Reshaping a nanobody interface against a PTS EIIB domain

The nanobody covered a surface where the two ends of the target chain met several loops, mixing nonpolar side chains with aspartates and exposed backbone. The target was a PTS EIIB type-2 domain-containing protein from Bacillota. All structures and outcomes below came from prediction, with each variant judged on its modelled interface and not in an assay.

Target sequence: MKIACVCAMGLGSSLILRMTVETALKQLHMKDVEVEVVDTSTARGSQADIIVSSHSFCEQLSDMGVAMIEVVNYTDANYIKEQLQKILFAQ

Starting nanobody: QVQLVESGGGLVQAGGSLRLSCAASGFTSNVWRMEWYRQAPGKEREGVASINSKGHGTRYADSVKGRFTISRDNAKNTVYLQMNSLKPEDTAVYYCNVRALGEGLRSEQYWGQGTQVTVSA

Backbone model:
């Protein structure tokens, strides 16, 4: 499984978002999940299974047909955990 | 128990069509990616087509673009490969591949046993 955190390159918020995703994965006890930080052009060329980003980037990438986690608070690991559970276990 | 059952292979003349199916069962999570691979005698296994959980994110090998179509039925947890305008070079064993959570919530890949496709001139 590959999760792409889509951010503008060189922003400290991209590292925070990656750490928050990794915290959510740890709390879910998930293993062997790749988490990367990329820009929109790299995200389109990637084989990401899930995109985690802001509303504007998620909207920009909506044509990819990839599961999206839209984040407002980049430190909210519980929100990301809940969204991952929906993607992985909801009907 | 996790099971992947491929079907629909066989012998067909060049220019003909076949439809492969792969039924996936026994997973405790949603299957977020389903793929078809093929392996011809003496060659390495190569990716043919891929489809994501939404059923819209499709990718194809250049050699099959415009001839093959991947689709999935999420209710049946089944992936399909429609193969049209078949050529002798499409002769291979076709394998289903599925990405899901395994034991201990580990991200894993699962492989079917394969189905033979033979295209005669």
């Amino acid at each position: 499984m590959k999760i792409a955190c889509v951010c503008a390159m060189g922003l400290g918020s991209s590292l925070i978002l990656r750490m928050t995703v990794e915290t959510a994965l740890k709390q879910l006890h998930m293993k062997d999940v790749e988490v990367e930080v990329v820009d929109t052009s790299t995200a389109r060329g990637s084989q990401a299974d899930i995109i985690v980003s802001s509303h504007s980037f998620c909207e920009q990438l909506s044509d990819m047909g990839v599961a999206m986690i839209e984040v407002v608070n980049y430190t909210d690991a519980n929100y990301i955990k809940e969204q991952l559970q929906k993607i992985l276990f909801a009907q | 128990q996790v099971q992947l059952v491929e079907s629909g292979g066989g012998l067909v003349q060049a220019g003909g069509s076949l439809r492969l199916s792969c039924a996936a069962s026994g997973f405790t999570s949603n299957v977020w990616r389903m793929e078809w691979y093929r392996q011809a005698p003496g060659k390495e296994r190569e990716g043919v087509a891929s489809i994501n959980s939404k059923g819209h994110g499709t990718r194809y090998a250049d050699s099959v673009k415009g001839r093959f179509t991947i689709s999935r039925d999420n209710a049946k947890n089944t992936v399909y490969l429609q193969m049209n305008s078949l050529k002798p070079e499409d002769t291979a064993v076709y394998y289903c591949n599925v990405r899901a959570l395994g034991e201990g919530l580990r991200s894993e890949q699962y492989w079917g046993q394969g189905t033979q496709v033979t295209v005669s001139a």

Numbering runs sequentially along each chain and follows no antibody scheme. At the start, the binder's CDR1 loop lay against target Ile87 to Ala90 and reached Met1 and Asp49. CDR2 covered target Gly65 to Ala67, while CDR3 ran along target Met30 to Asp32 and touched Phe89. Each variant was compared with the parent sequence, meaning the best design up to that point.

With N30R/S53I, predicted binding improved. In CDR2, Ser53 had made no steady contact, whereas isoleucine rested against target Ile87, a natural pairing of nonpolar side chains. In CDR1, Arg30 kept the asparagine's hydrogen bonds to the backbone of target Ile87 and Leu88 but lost the one to Ala90. The new packing may have helped, though neither replacement was tested alone. Both entered the parent sequence.

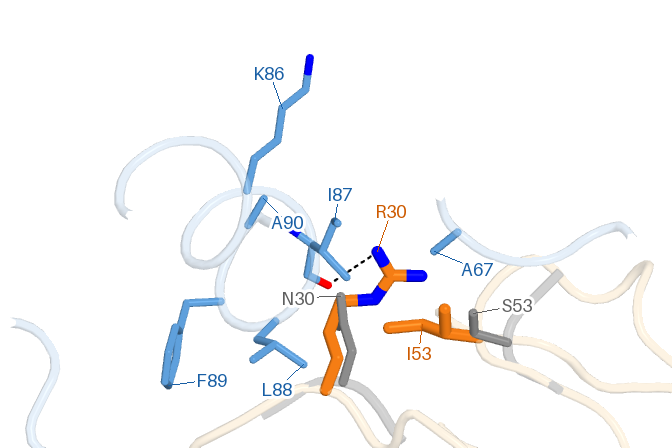
N30R/S53I near target Ile87 and Leu88, with old side chains gray, new ones orange and target residues blue. Here and below, any dashes link polar atoms that lie close in one sampled model; a bond that most other predictions lack is treated as absent in the text.

The CDR2 pair I53L/K54L also came out ahead in the prediction and was carried forward. Leu54 lay against target Val66 and Ala67 as lysine had, plausibly suiting this nonpolar patch because it carried no charge. Leu53 only grazed target Ala67 and Ile87, so the gain came without added contact.

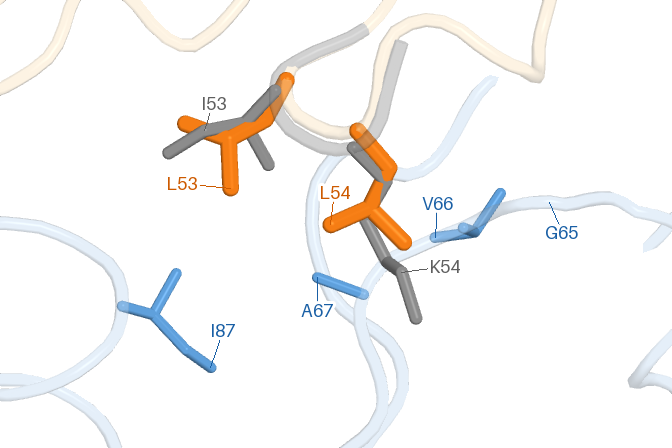
I53L/K54L beside target Val66, Ala67 and Ile87.

N52D/L105R/R106F/S107L greatly reduced predicted binding, and the variant could not be placed reliably. In the parent sequence, Asn52 of CDR2 bonded to the backbone of target Gly65. In CDR3, Leu105 and Ser107 paired with the backbone of target Lys31, and Arg106 formed a salt bridge with target Asp32. Phenylalanine cannot form that bridge, one of several possible causes.

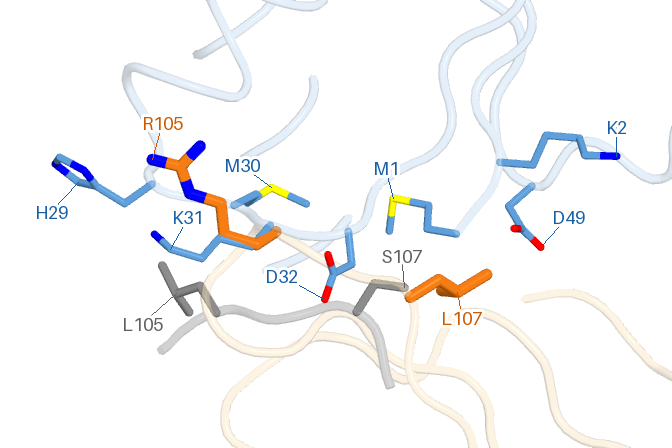
L105R/S107L, laid onto the earlier design's pose, near target His29 to Asp32.

Predicted affinity fell with L54T/L101V. Thr54 exchanged contact with target Val66 for packing and a backbone hydrogen bond at Gly65. In CDR3, Leu101 had spanned target Met30 and Phe89, but the shorter valine reached only Phe89. The new bond may not have repaid the lost nonpolar contact in this setting.

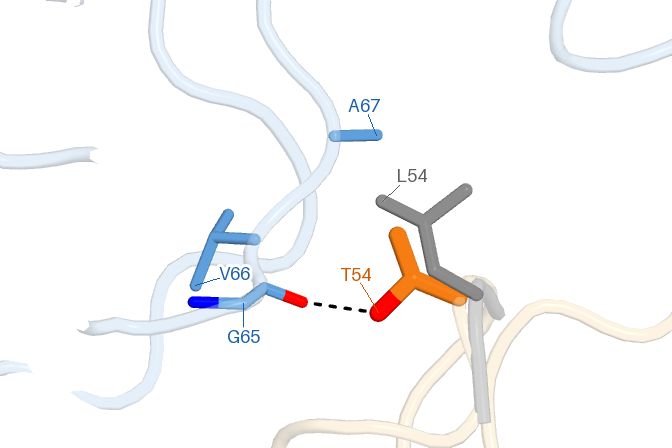
L54T beside target Gly65, Val66 and Ala67.

T28W/L101W/L105M/R106K came out far behind in the prediction. Trp101 spread across target Met1, Met30, Leu88 and Phe89, and Met105 also met Met30 and Phe89. However, Lys106 lost the salt bridge to target Asp32, and Trp28 in CDR1 merely brushed target Phe89, as threonine had. Broader nonpolar contact was not enough to offset whatever the set had cost.

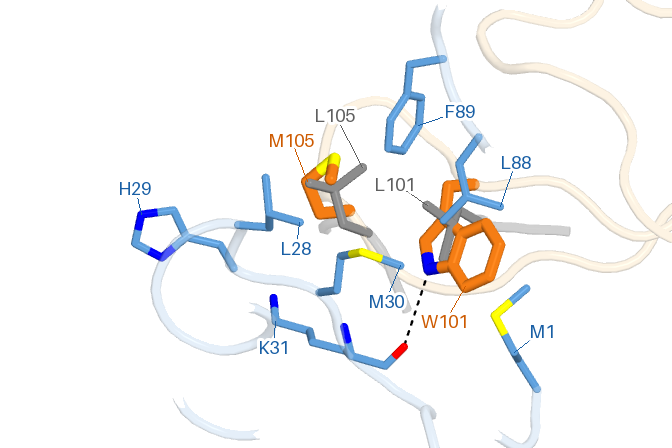
L101W/L105M near target Met30, Leu88 and Phe89.

The modelled interface deteriorated sharply with R30K/L53M/L54F/L101I. The bulky Phe54 left target Val66 and Ala67 for a patch around Ile50, Ile87 and Leu88, while Ile101 moved from target Met30 and Phe89 to Met1 and Leu88. Lys30 lost the backbone pairing with target Leu88, and Met53 found no steady partner. These shifts suggested a poorer fit across the three loops.

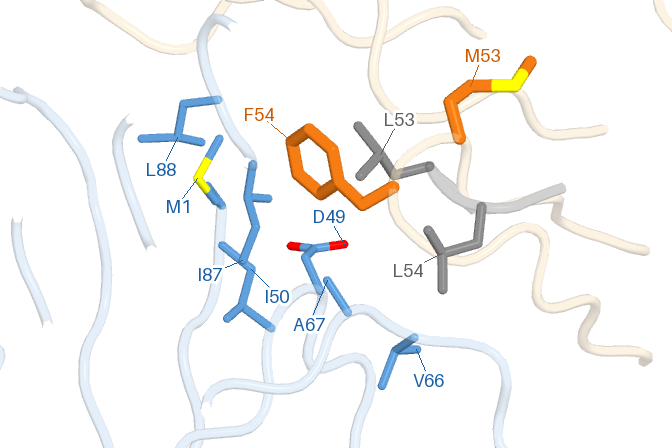
L53M/L54F near target Ile50, Ala67 and Ile87.

S29Q/R30W/L53I/L54V lowered predicted affinity steeply. It enlarged Ser29, which had sat against target Phe89, and put a rigid ring in place of the flexible Arg30 beside target Leu88. Crowding in CDR1 was conceivable, but no dependable pose emerged to separate this from the milder CDR2 changes.

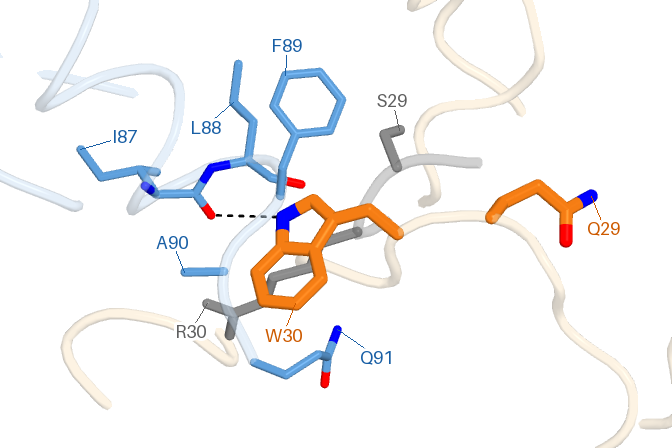
S29Q/R30W beside target Ile87 to Gln91.

For T28S/L54F/G104L/L105D, predicted binding was again much reduced. In CDR3, the variant replaced a flexible glycine near target His29 and Lys31 and introduced a charge where Leu105 had leaned on target His29. Its placement was too uncertain to reveal new contacts or single out a cause.

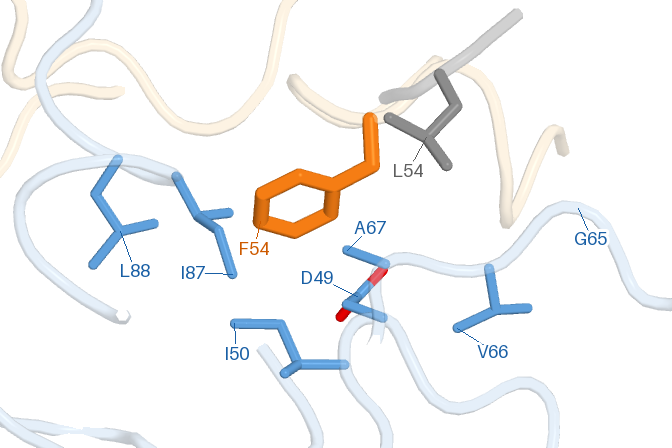
L54F near target Ile50, Val66 and Ala67.

L53I/L105G fell far behind the parent sequence in the prediction. Ile53 regained contact with target Ile87. Gly105 kept the backbone hydrogen bond to target Lys31 but, having no side chain, gave up the packing against target His29. That loss, or a looser loop, may have mattered in this background.

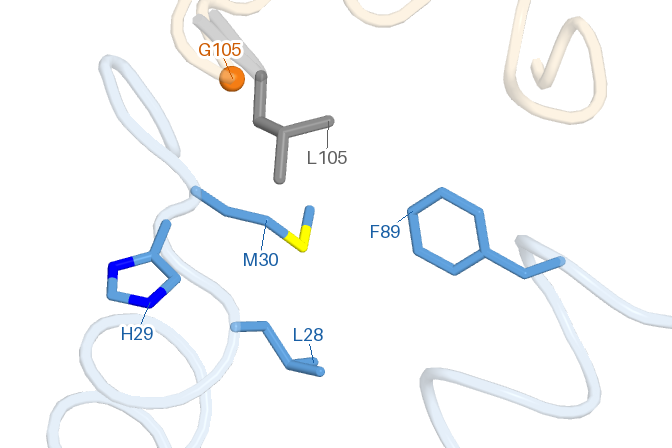
L105G near target His29 and Met30.

Combining L101V/L105G produced a large drop in predicted affinity. The smaller residues no longer reached target Met30 and His29, and the unchanged Ser107 lost its contacts with target Met1, Lys31 and Asp32. The effect thus seemed to spread along CDR3 beyond the replaced positions.

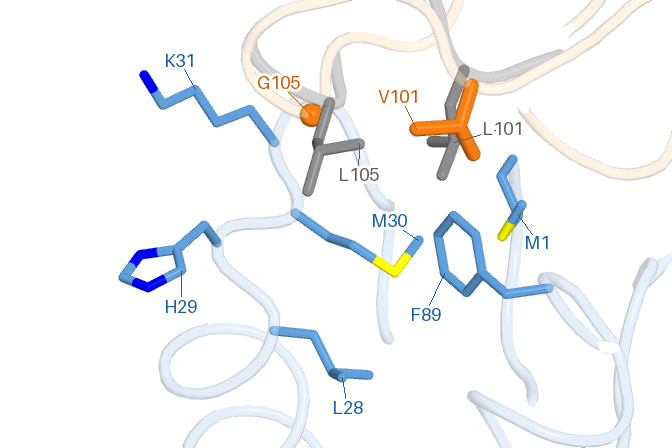
L101V/L105G near target His29, Met30 and Phe89.

With L53I/L101V, the modelled interface deteriorated severely. Both replacements were chemically conservative, although each put a branch closer to the backbone, near target Ile87 and Phe89 respectively. No trustworthy pose resulted, so contacts could not explain the loss.

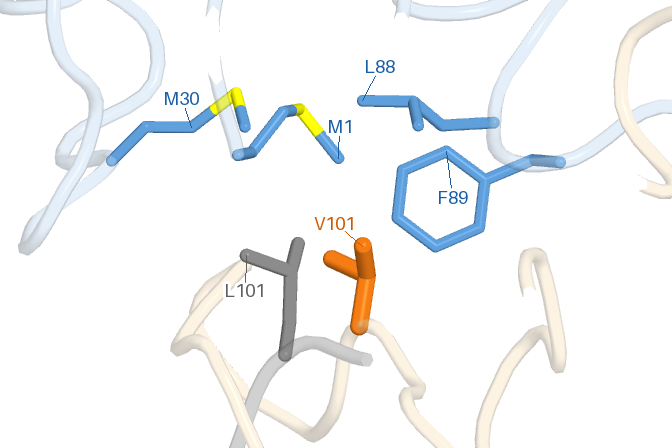
L101V near target Met30 and Phe89.

V31S/L101V likewise reduced predicted binding by a wide margin. Position 31 in CDR1 made no steady target contact as either valine or serine, and Val101 again kept target Phe89 while losing Met30. This modest contact change did not readily account for so large a fall.

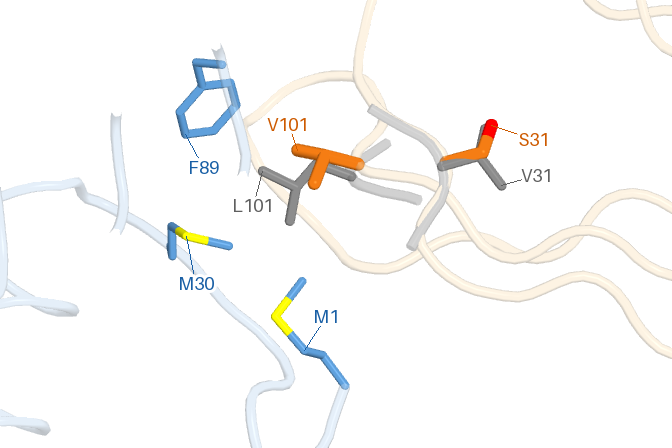
V31S/L101V with target Met1, Met30 and Phe89.

Predicted affinity dropped heavily with S29L/S107P. Leu29 preserved the contact with target Phe89. Pro107 lay against target Met1, Asp32 and Val33 but lost serine's hydrogen bonds to the backbone of target Met1 and Lys31. Proline has neither a hydroxyl nor an amide hydrogen to donate, which probably made it a poor partner for exposed backbone.

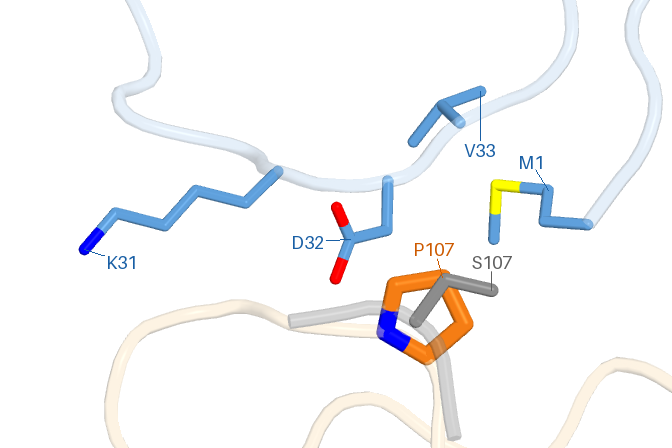
S107P beside target Met1, Lys31 and Asp32.

V31S/L54T/L101V/L105G improved predicted binding, and the variant became the parent sequence. Thr54 bonded to the backbone of target Gly65, Val101 rested on target Phe89, Gly105 held the backbone of target Lys31, and Ser31 still had no steady partner. Elsewhere, Leu53 settled against target Ile87, Arg59 exchanged packing on target Gln47 for a hydrogen bond, and Ser107 released target Met1 and rearranged its bonding to target Lys31. Every one of these replacements had appeared in losing variants. Their value apparently depended on one another, perhaps through a small resettling of the loops, though the contacts did not establish why.

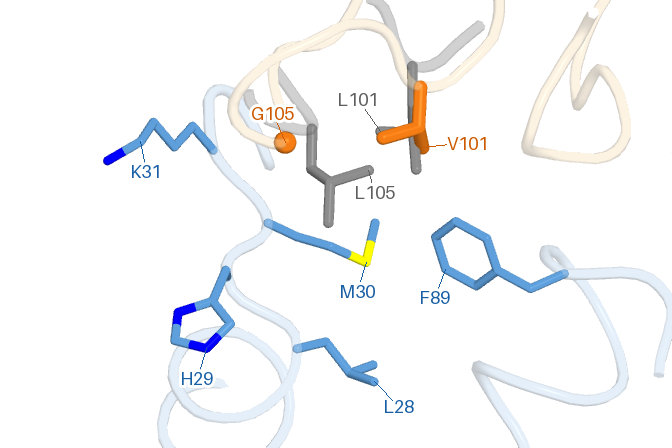
L101V/L105G with target Met30, Lys31 and Phe89.

Against this new parent sequence, L53M/T54V came out behind in the prediction. Met53 reached target Ile50 as well as Ile87, and Val54 added target Val66 but lost the hydrogen bond to target Gly65. Valine resembles threonine in shape but lacks its hydroxyl, so the missing bond was a plausible cause, although methionine may have contributed.

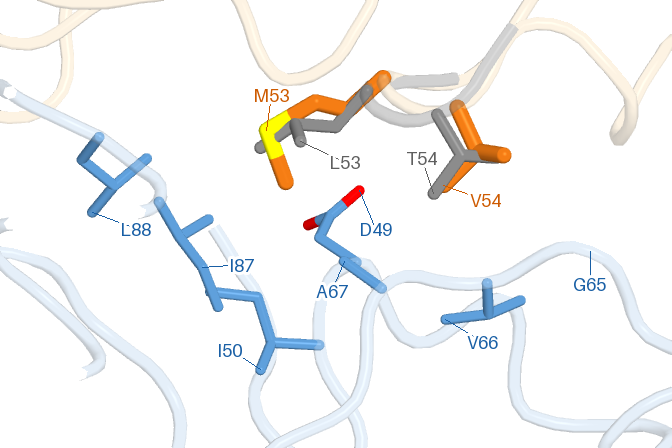
L53M/T54V near target Ile50, Gly65 and Ile87.

T54I/V101P caused a steep fall in predicted affinity. Ile54 lay on target Val66 and Ala67 without the bond to Gly65, while Pro101 still met target Phe89. The binder shifted, and its His56 also left target Gly65. A weaker hold by CDR2 or a proline constraint on CDR3 could have been responsible.

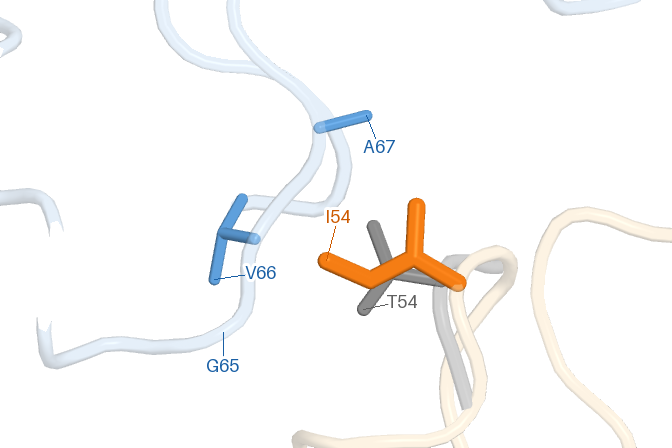
T54I beside target Gly65, Val66 and Ala67.

R30W/V101A strongly reduced predicted binding. Trp30 kept its hold on target Leu88 and extended to Phe89 and Ala90, but Ala101 made no steady contact, and Ser107 lost its bond to target Lys31. Alanine was probably too short to support CDR3 against the target's Phe89 ring.

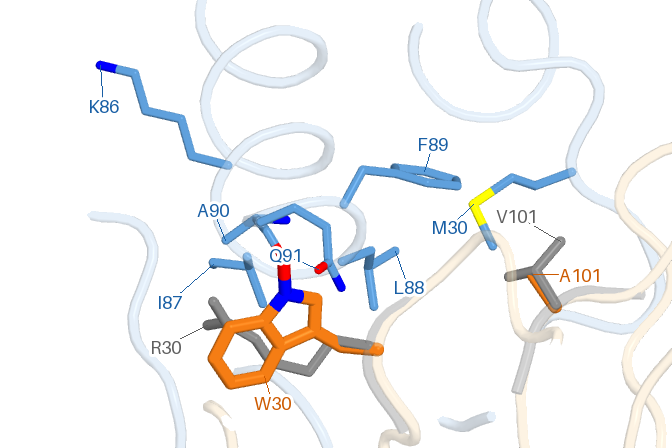
R30W/V101A near target Leu88, Phe89 and Ala90.

With R30Q/S107N, the modelled interface deteriorated. Gln30 reproduced arginine's contacts with target Leu88, though without the positive charge. Asn107 stayed bonded to target Asp32 but not to Lys31, and Arg59 lost its hydrogen bond to target Gln47. The smaller serine may have fitted this stretch of backbone better.

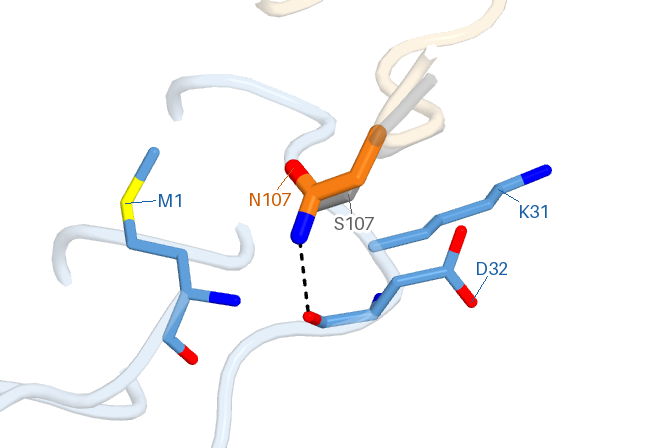
S107N beside target Met1, Lys31 and Asp32.

The best design overall carried N30R/V31S/S53L/K54T/L101V/G105 in place of the starting residues, the glycine coming from L105G. It came out far ahead of the start in the prediction, with moderate confidence in its modelled interface.

Final nanobody: QVQLVESGGGLVQAGGSLRLSCAASGFTSRSWRMEWYRQAPGKEREGVASINLTGHGTRYADSVKGRFTISRDNAKNTVYLQMNSLKPEDTAVYYCNVRAVGEGGRSEQYWGQGTQVTVSA

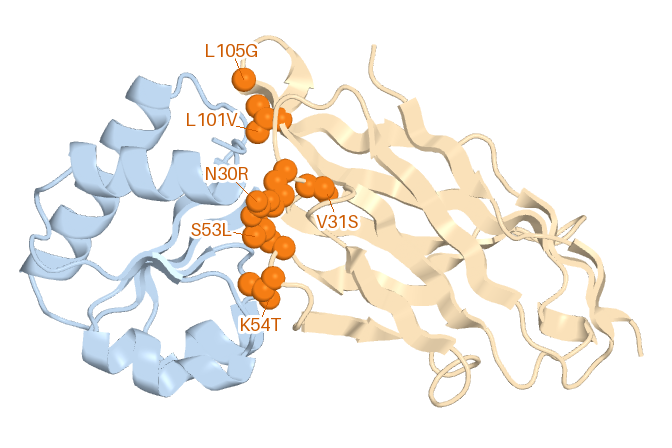
The whole final complex, with the target pale blue, the binder pale orange and side chains that differ from the start as orange spheres.

For this target, the predictions favored modest nonpolar contacts combined with hydrogen bonds to exposed backbone. In CDR1, that meant Ser29 against target Phe89 and Arg30 along target Leu88. Trp32 lay on target Met1 and Asp49, and Arg33 formed a salt bridge with that aspartate, although neither was varied. In CDR2, the favored arrangement had an aliphatic residue at 53 beside target Ile87, with the small polar Asn52 and Thr54 bonding to target Gly65. In CDR3, it had a medium aliphatic side chain at 101 on target Phe89, the backbone of 105 paired with target Lys31, Arg106 opposite target Asp32, and Ser107 bonding to the adjoining target backbone.

Ser31, Thr54, Val101 and Gly105 were favored as a set, while the subsets tried were not. The predictions disfavored variants with aromatic residues at binder positions 30, 54, 101 or 106, proline at 101 or 107, or alanine at 101, although each of these came with other replacements. Covering more of the target with larger side chains was no reliable route to higher predicted affinity.